Mutating a minibinder against a mycobacterial thioesterase domain protein

The target was a thioesterase domain-containing protein from Mycobacteriaceae. Its binding site was a stretch of helices and loops that mixed aromatic and aliphatic side chains with polar ones.

Target sequence: MTTTDQPRTSGDPVAAAMHASEVAEPKFGQYFLIHFLGLSIGYLDDEQACTVHLPFAQHLCNAGGGVHGGVLSTVLDISMGHACNRYLSAGSTIEMHMRFVRPVRSDVTATGRIIHPGRRIVALESRMHDDTGRLVATANGSWFRPDADN

Starting binder, 65 residues: MSRREQFKQDVRRLIRLYRRLYDDGGKMSEEEQKELFSQIESTLSKVLAMGLSSLLDEEDEDENH

Computed backbone of the complex, before any changes:
């Protein structure tokens, strides 16, 4: 084990994308975006919540220096989808509404939570905070669960 | 072209754009920089959208081959 194996998202987007393409697996927690963005995923089982940490990277920023809204939207989506997968079952996003409260120029953490665990359609929300604990974005949305015979 | 092939094309394009930014960004005119950032943002958005959706679509088909 060594600290020299840090995620490649910390300043080399070409290496990050190539690494993600090589190691990605088609399953939760392991697919391309997890590796490409350097995401760290955790769970708060007492709250049925998923935390997703995004390290800051300049290559993910728009021309104004803040992290691109599409990246933030992706992290919010992942936090909700992973909460759905872990505490209910795998689902796919039907719709998501987001509000960006502050520019993001630091690491952020999104916390996705189940709001209503419907049989087919799950309502979720996520709140994203920066490294000082300030709210920077929120989301809510619906996930479709392809419910098999189980 | 399959969704998986399109995704791979978009990732390769993104890599080329980042390499151009790293190698040549400081030498570019203001117009070239704006165009490069626009292409990066567009391509990144496609990679993000397809990366979120690909978990469910292509795996079952590939498993049968």
């Amino acid at each position: 084990m060594t600290t020299t194996d840090q995620p490649r998202t910390s300043g080399d987007p070409v290496a990050a994308a190539m690494h993600a393409s090589e190691v990605a697996e088609p399953k939760f927690g392991q697919y391309f975006l997890i590796h490409f963005l350097g995401l760290s995923i955790g769970y708060l089982d007492d709250e049925q919540a998923c935390t997703v940490h995004l390290p800051f990277a300049q290559h993910l920023c728009n021309a104004g220096g803040g992290v691109h809204g599409g990246v933030l939207s992706t992290v919010l989506d992942i936090s909700m989808g992973h909460a759905c997968n872990r505490y209910l079952s795998a689902g796919s996003t039907i719709e998501m509404h987001m509000r960006f409260v502050r520019p993001v120029r630091s690491d952020v953490t999104a916390t996705g939570r189940i709001i209503h665990p419907g049989r087919r359609i799950v309502a979720l929300e996520s709140r994203m905070h920066d490294d000082t604990g300030r709210l920077v974005a929120t989301a809510n949305g619906s996930w479709f669960r392809p419910d098999a015979d189980n | 072209m399959s969704r998986r092939e399109q995704f791979k094309q978009d990732v390769r394009r993104l890599i080329r754009l980042y390499r151009r930014l790293y190698d040549d960004g400081g030498k570019m005119s203001e117009e070239e920089q704006k165009e490069l950032f626009s292409q990066i943002e567009s391509t990144l958005s496609k990679v993000l959208a397809m990366g979120l959706s690909s978990l469910l679509d292509e795996e079952d088909e590939d498993e049968n081959h």

The binder's first helix lay along target Pro13, Val14, Ala17, Phe32, Phe36 and His59. Its second helix reached residues including target Leu33, His68, Val71, Thr74 and Ile78, and the following loop met the target's loop around Phe28. Every structure and effect on binding here came from computation, not experiment.

Round 1 put histidine in place of binder Phe37, which had no stable target contact, and methionine in place of Glu41, which rested against target His68. The model's output was greatly improved binding. His37 hydrogen-bonded to the backbone of target Cys61 and lay against Asn62 and Ala63, while Met41 stayed on His68. Histidine offers a hydrogen bond that phenylalanine cannot, which may have helped, though this round did not separate the mutations. Both were kept.

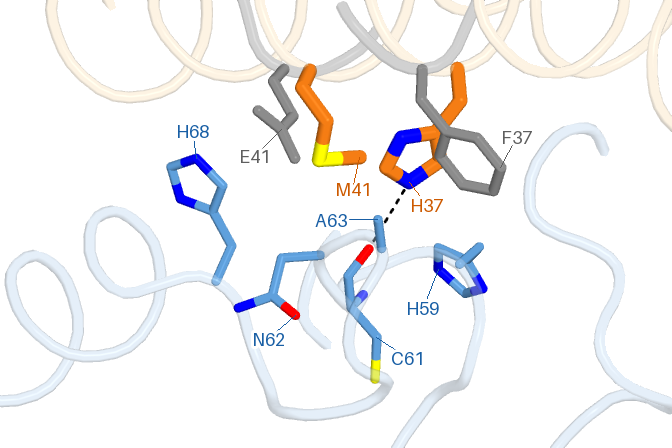
Histidine for Phe37 and methionine for Glu41, with old side chains gray, new ones orange, and target His59, Cys61, Asn62, Ala63 and His68 blue. These views use one predicted model apiece and draw its polar contacts as dashes; only those that persist from model to model count as bonds in the text.

Round 2 tried alanine in place of Lys34 and aspartate in place of Ser42, second-helix residues with no lasting target contact. In silico, affinity improved over the best design so far. Neither new residue engaged the target either, so contacts did not explain the gain. Both were carried forward.

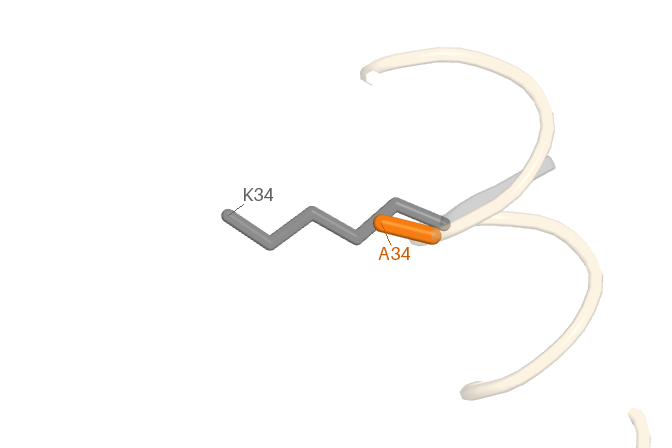
Alanine for Lys34, with no target residue close enough to draw.

Round 3 put valine in place of binder Tyr22, which touched target Pro13, and phenylalanine in place of Leu52, which sat among target Leu33, Thr74, Asp77 and Ile78. With these applied, binding was predicted to drop sharply. Val22 lost contact, and Phe52 met target Phe28 instead of leucine's partners. The ring may have been too bulky for that pocket, though the lost tyrosine could also have mattered. Neither was kept.

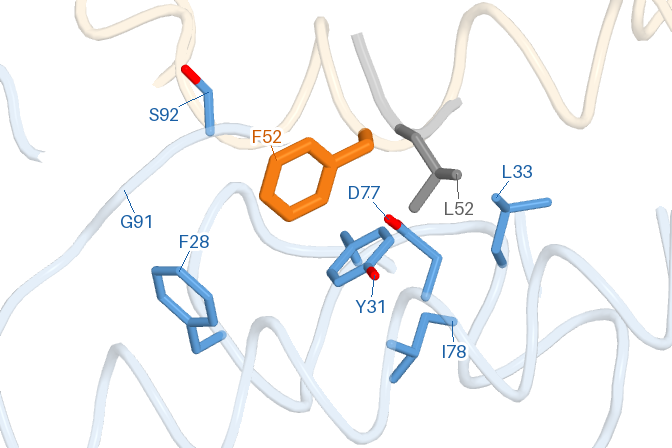
Phenylalanine for Leu52, with target Phe28, Tyr31, Leu33, Asp77 and Ile78.

Round 4 scored aspartate in place of binder Ser45, which only grazed target His68. The verdict was a predicted gain. Asp45 leaned on His68 and hydrogen-bonded to it, probably because a carboxylate reaches farther than serine's hydroxyl and readily accepts a bond from histidine. It was kept.

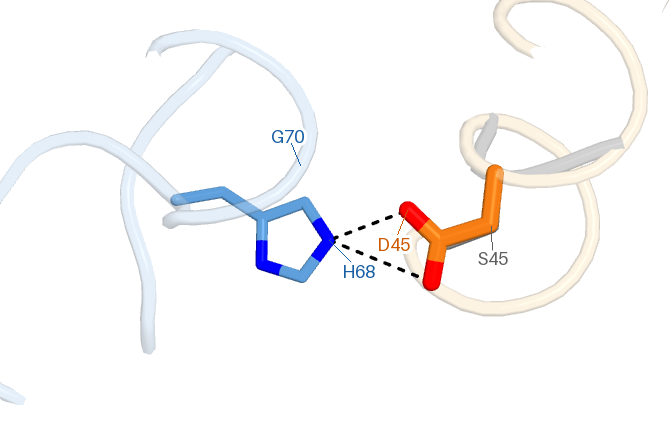
Aspartate for Ser45, with target His68 and Gly70.

Round 5 put arginine in place of both Gln9, a first-helix residue with no stable contact, and Leu55, a loop residue against target Phe28 and Tyr31. The model returned improved binding. Arg9 stayed off the target, Arg55 kept both aromatic partners, and binder Leu56 picked up target Lys27 and Phe28. Arginine's flat, charged tip suits aromatic rings and may have seated the loop better, although Arg9 could have contributed. Both were kept.

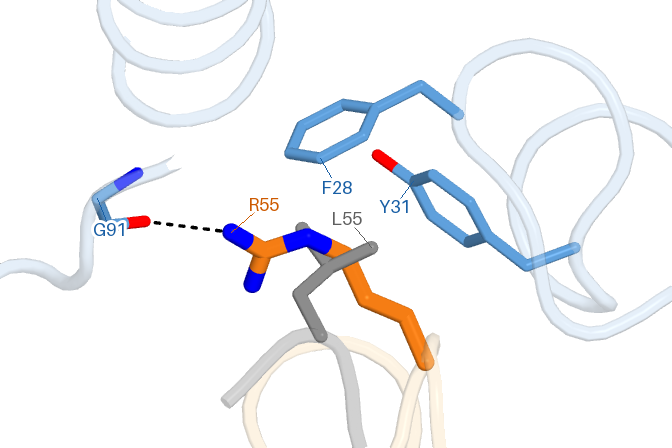
Arginine for Leu55, with target Phe28, Tyr31 and Gly91.

Round 6 tried glycine in place of binder Leu52, in its pocket of target Leu33, Thr74, Asp77 and Ile78. Computed affinity declined relative to the best design so far. Gly52 merely brushed target Tyr31 and Leu33, and binder Arg55 lost both aromatic contacts. Removing the side chain presumably emptied the pocket and loosened the adjoining loop. Leucine stayed.

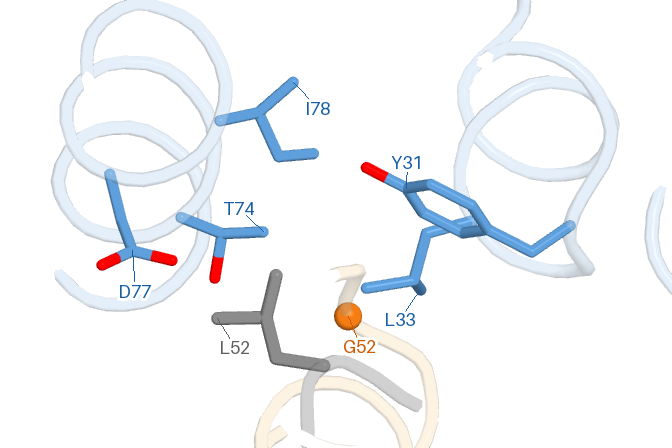
Glycine for Leu52, with target Tyr31, Leu33, Thr74, Asp77 and Ile78.

Round 7 put asparagine in place of both binder His37, which met target Cys61 through Ala63, and Arg55, which lay on target Phe28 and Tyr31. With this pair, binding was expected to go down. Asn37 kept histidine's partners and added a hydrogen bond to the Ala63 backbone, but Asn55 lost hold of the target. The short side chain at 55 seemed the likelier cause. Both were dropped.

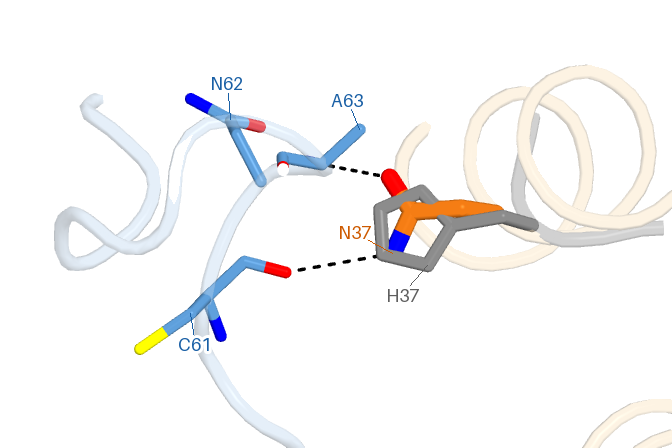
Asparagine for His37, with target Cys61, Asn62 and Ala63.

Round 8 scored phenylalanine in place of binder Leu56, which touched target Lys27 and Phe28. The computed verdict was roughly neutral. Phe56 kept those partners and added Pro26, while binder Arg55 lost target Phe28, so the changes may have cancelled. Leucine was retained.

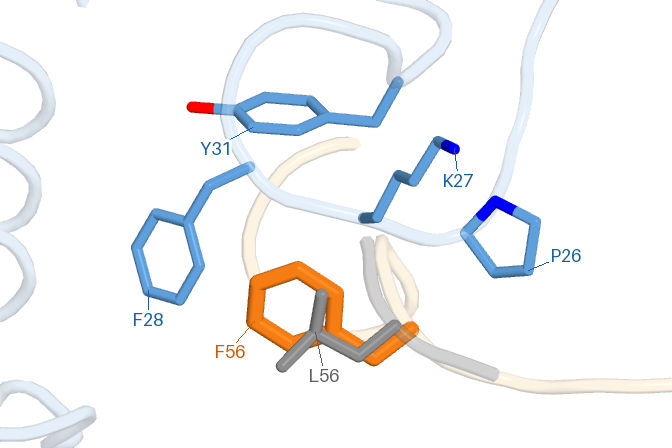
Phenylalanine for Leu56, with target Pro26, Lys27, Phe28 and Tyr31.

Round 9 put lysine in place of binder Arg19, which touched target Val14, and asparagine in place of Leu52, in the pocket by target Leu33 and Ile78. The model reported severely impaired binding. Lys19 kept its partner and Asn52 hydrogen-bonded to target Asp77, but the pocket's nonpolar contacts vanished, the binder shifted, and Arg55 left its aromatic partners. A hydrogen bond apparently could not replace leucine's hydrophobic fit. Neither was kept.

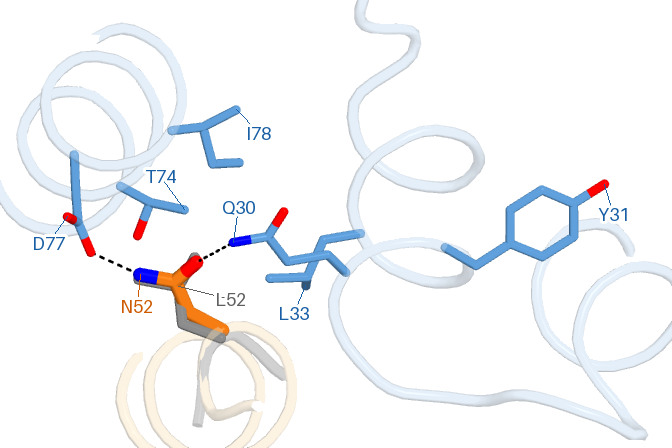
Asparagine for Leu52, with target Leu33, Thr74, Asp77 and Ile78.

Round 10 tried phenylalanine in place of binder His37, the partner of target Cys61, and glutamate in place of Arg55, which rested on target Phe28 and Tyr31. In silico, affinity fell far below the best design so far. Phe37 still touched target Asn62 and Ala63 but made no backbone hydrogen bond, and Glu55 met target Tyr31 and Phe32. The missing bond and the reversed charge may both have hurt. The pair was discarded.

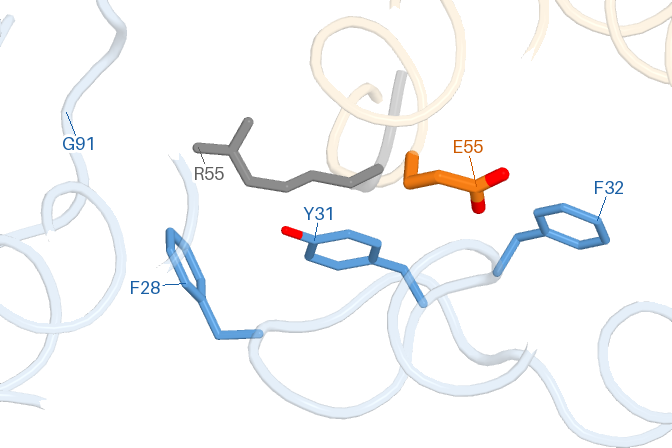
Glutamate for Arg55, with target Phe28, Tyr31, Phe32 and Gly91.

Round 11 put glutamine in place of binder Tyr22, beside target Pro13, and glycine in place of Asp45, which hydrogen-bonded to target His68. Applying both was predicted to lower binding. Gln22 bonded to target Asp12 and touched Val14, Gly45 made no stable contact, and binder Ile15, Leu44 and Leu48 lost some packing. Losing the His68 bond and placing flexible glycine in a helix were plausible causes. Neither was kept.

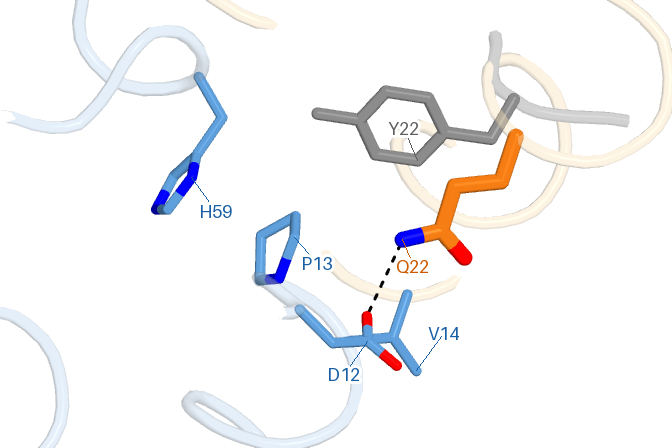
Glutamine for Tyr22, with target Asp12, Pro13, Val14 and His59.

Round 12 scored glutamate alone in place of binder Arg55, the neighbor of target Phe28 and Tyr31. The verdict was a predicted loss. Glu55 held no stable contact, perhaps because a carboxylate is a poor partner for aromatic faces. Arginine stayed. The loss was smaller than in round 10, suggesting that replacing His37 with phenylalanine had carried its own cost.

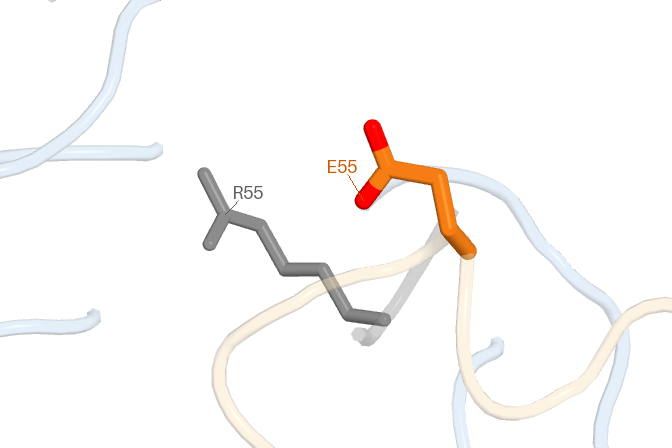
Glutamate for Arg55, with the old binder laid onto the new pose and no target residue close enough to draw.

Round 13 put phenylalanine in place of binder Arg55, on target Phe28 and Tyr31, and tryptophan in place of Glu58, a loop residue on target Pro26. The model's output was impaired binding. Phe55 moved to target Pro26 and Lys27, Trp58 found no lasting partner, and binder Leu56 lost Lys27. The added rings seemed to rearrange the loop's contacts without improving them. Both were dropped.

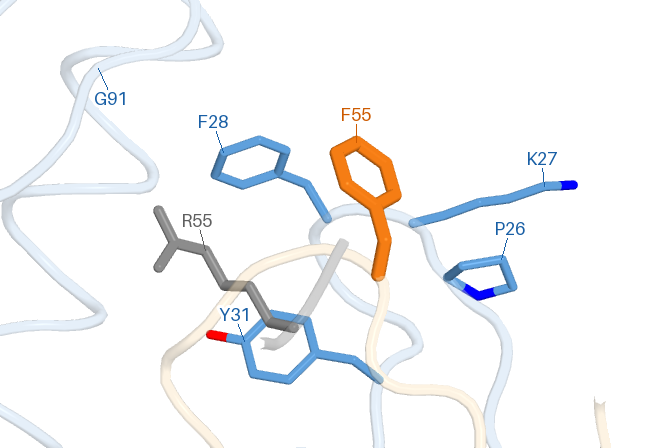
Phenylalanine for Arg55, with target Pro26, Lys27, Phe28 and Tyr31.

Round 14 tried tryptophan in place of binder Leu56, which lay against target Lys27 and Phe28. Modelled affinity declined from the best design so far. Trp56 left those residues for target Gly91 and Ser92. Since phenylalanine had been tolerated, the larger indole probably exceeded the room available. Leucine stayed.

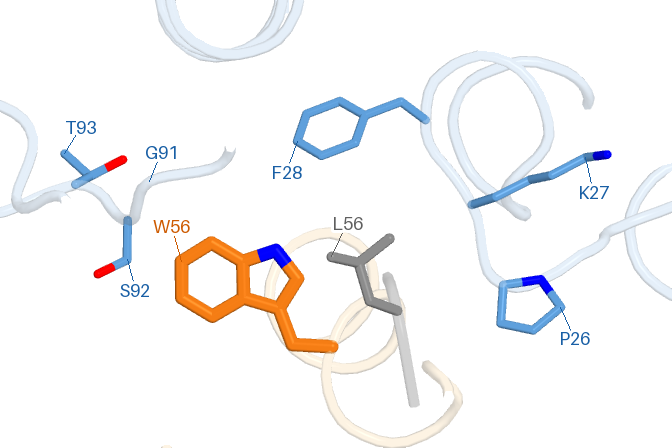
Tryptophan for Leu56, with target Lys27, Phe28, Gly91 and Ser92.

Round 15 put tyrosine in place of binder Asp45, the partner of target His68, and glutamate in place of Gly51, a second-helix residue that skimmed target Tyr31 and Leu33. With both applied, binding was predicted to fall steeply. Tyr45 touched His68 without a hydrogen bond. Glu51 contacted target Gly29 and bonded to the backbone of Gln30, Phe32 and Leu33, but the binder shifted, and its Leu48 and Leu52 lost some of their usual partners. Making room for glutamate may have cost more than its new bonds repaid. Neither was kept.

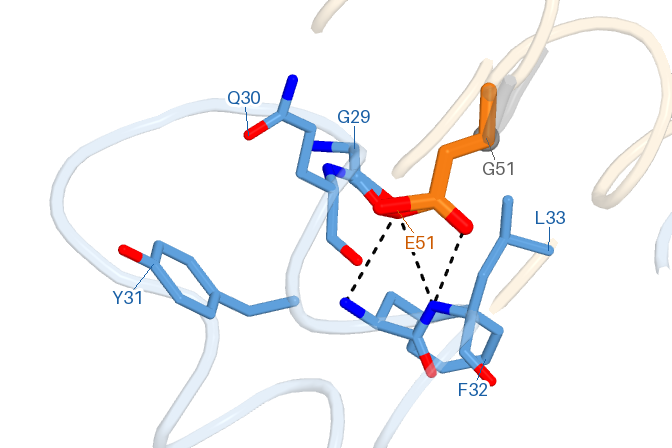
Glutamate for Gly51, with target Gly29, Gln30, Tyr31, Phe32 and Leu33.

Round 16 scored tyrosine in place of binder Leu44, which touched target Phe36, and valine in place of Leu48, which nestled among target Leu37, Gly70, Val71 and Thr74. The verdict was a large predicted loss. The variant could not be placed reliably on the target, so there were no contacts to interpret. Enlarging one central side chain while shortening another may have spoiled the second helix's fit. Both leucines stayed.

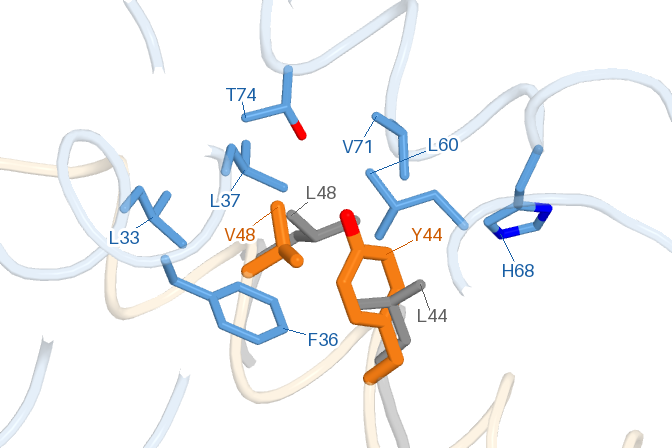
Tyrosine for Leu44 and valine for Leu48, laid onto the earlier design's pose, with target Phe36, Leu37, Val71 and Thr74.

Round 17 put serine in place of binder Met41, against target His68, and alanine in place of Arg55, against target Phe28 and Tyr31. The model indicated greatly impaired binding. Ser41 hardly reached His68, Ala55 kept only Tyr31, and binder His37 lost target Cys61 and Asn62, while binder Leu44 lost Phe36. Both replacements were probably too short, and methionine may also have supported its helical neighbors. Neither was kept.

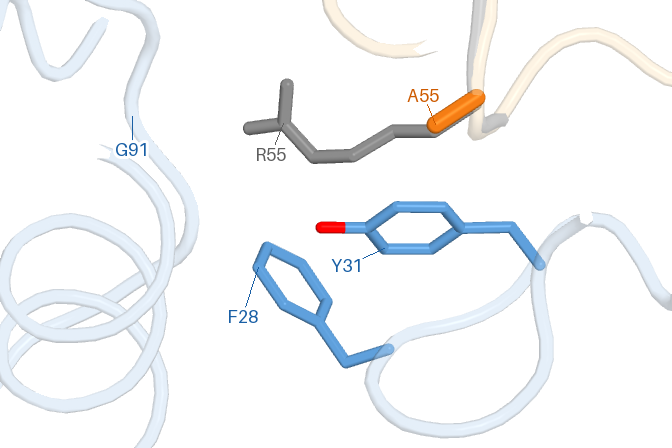
Alanine for Arg55, with target Phe28, Tyr31 and Gly91.

Round 18 tried glutamine in place of both binder Leu21, which had no stable contact, and Tyr22, which touched target Pro13. In silico, affinity was about on par with the best design so far. Gln21 stayed off the target, Gln22 hydrogen-bonded to target Asp12, and binder Ile15 lost target Val14, apparently an even trade. This also pointed to Gly45 as the likelier problem in round 11. Neither mutation was adopted.

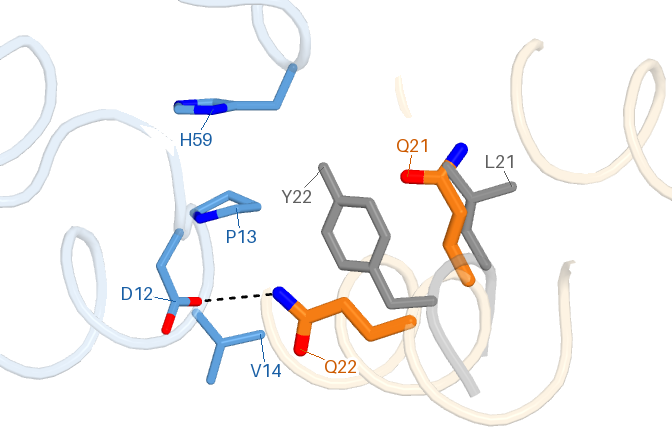
Glutamine for Leu21 and Tyr22, with target Asp12, Pro13, Val14 and His59.

The best design overall was the one from round 5, carrying Arg9, Ala34, His37, Met41, Asp42, Asp45 and Arg55. It was predicted to bind far better than the start, with a confidently modelled interface.

Final binder: MSRREQFKRDVRRLIRLYRRLYDDGGKMSEEEQAELHSQIMDTLDKVLAMGLSSRLDEEDEDENH

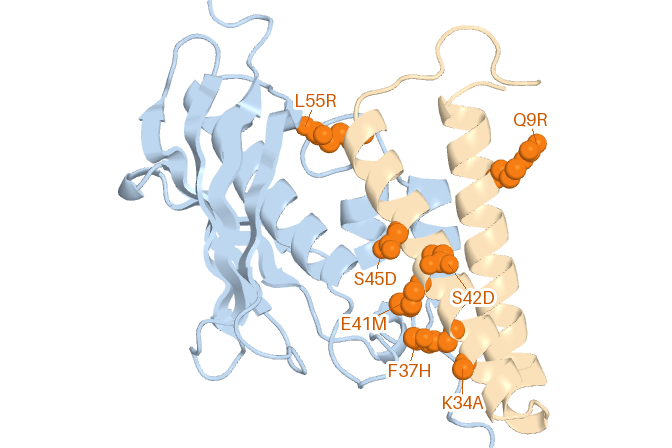
The whole final complex, with the target pale blue, the binder pale orange and side chains that differ from the start as orange spheres.

The predictions favored a leucine-sized hydrophobic core on the second helix, with Leu44 on target Phe36, Leu48 by Val71 and Thr74, and Leu52 between Leu33 and Ile78. Beside it, they favored histidine at binder position 37 to bond to the target's Cys61 backbone, and methionine at 41 and aspartate at 45 to meet target His68. In the binder's loop, they preferred arginine at 55 against target Phe28 and Tyr31, with leucine or phenylalanine at 56. On the first helix, position 22 appeared to accept tyrosine or glutamine, while Phe7, Val11, Leu14, Ile15 and Tyr18 supplied contacts but were never varied.

Single mutations predicted to weaken binding were glycine at 52, glutamate at 55 and tryptophan at 56. Less certainly, because they came in pairs, the predictions also argued against an aromatic or polar residue at 52, glutamate at 51, resizing 44 and 48, and short side chains at 41 or 55. New hydrogen bonds were favored when the hydrophobic core stayed seated, and did not rescue variants in which it had moved.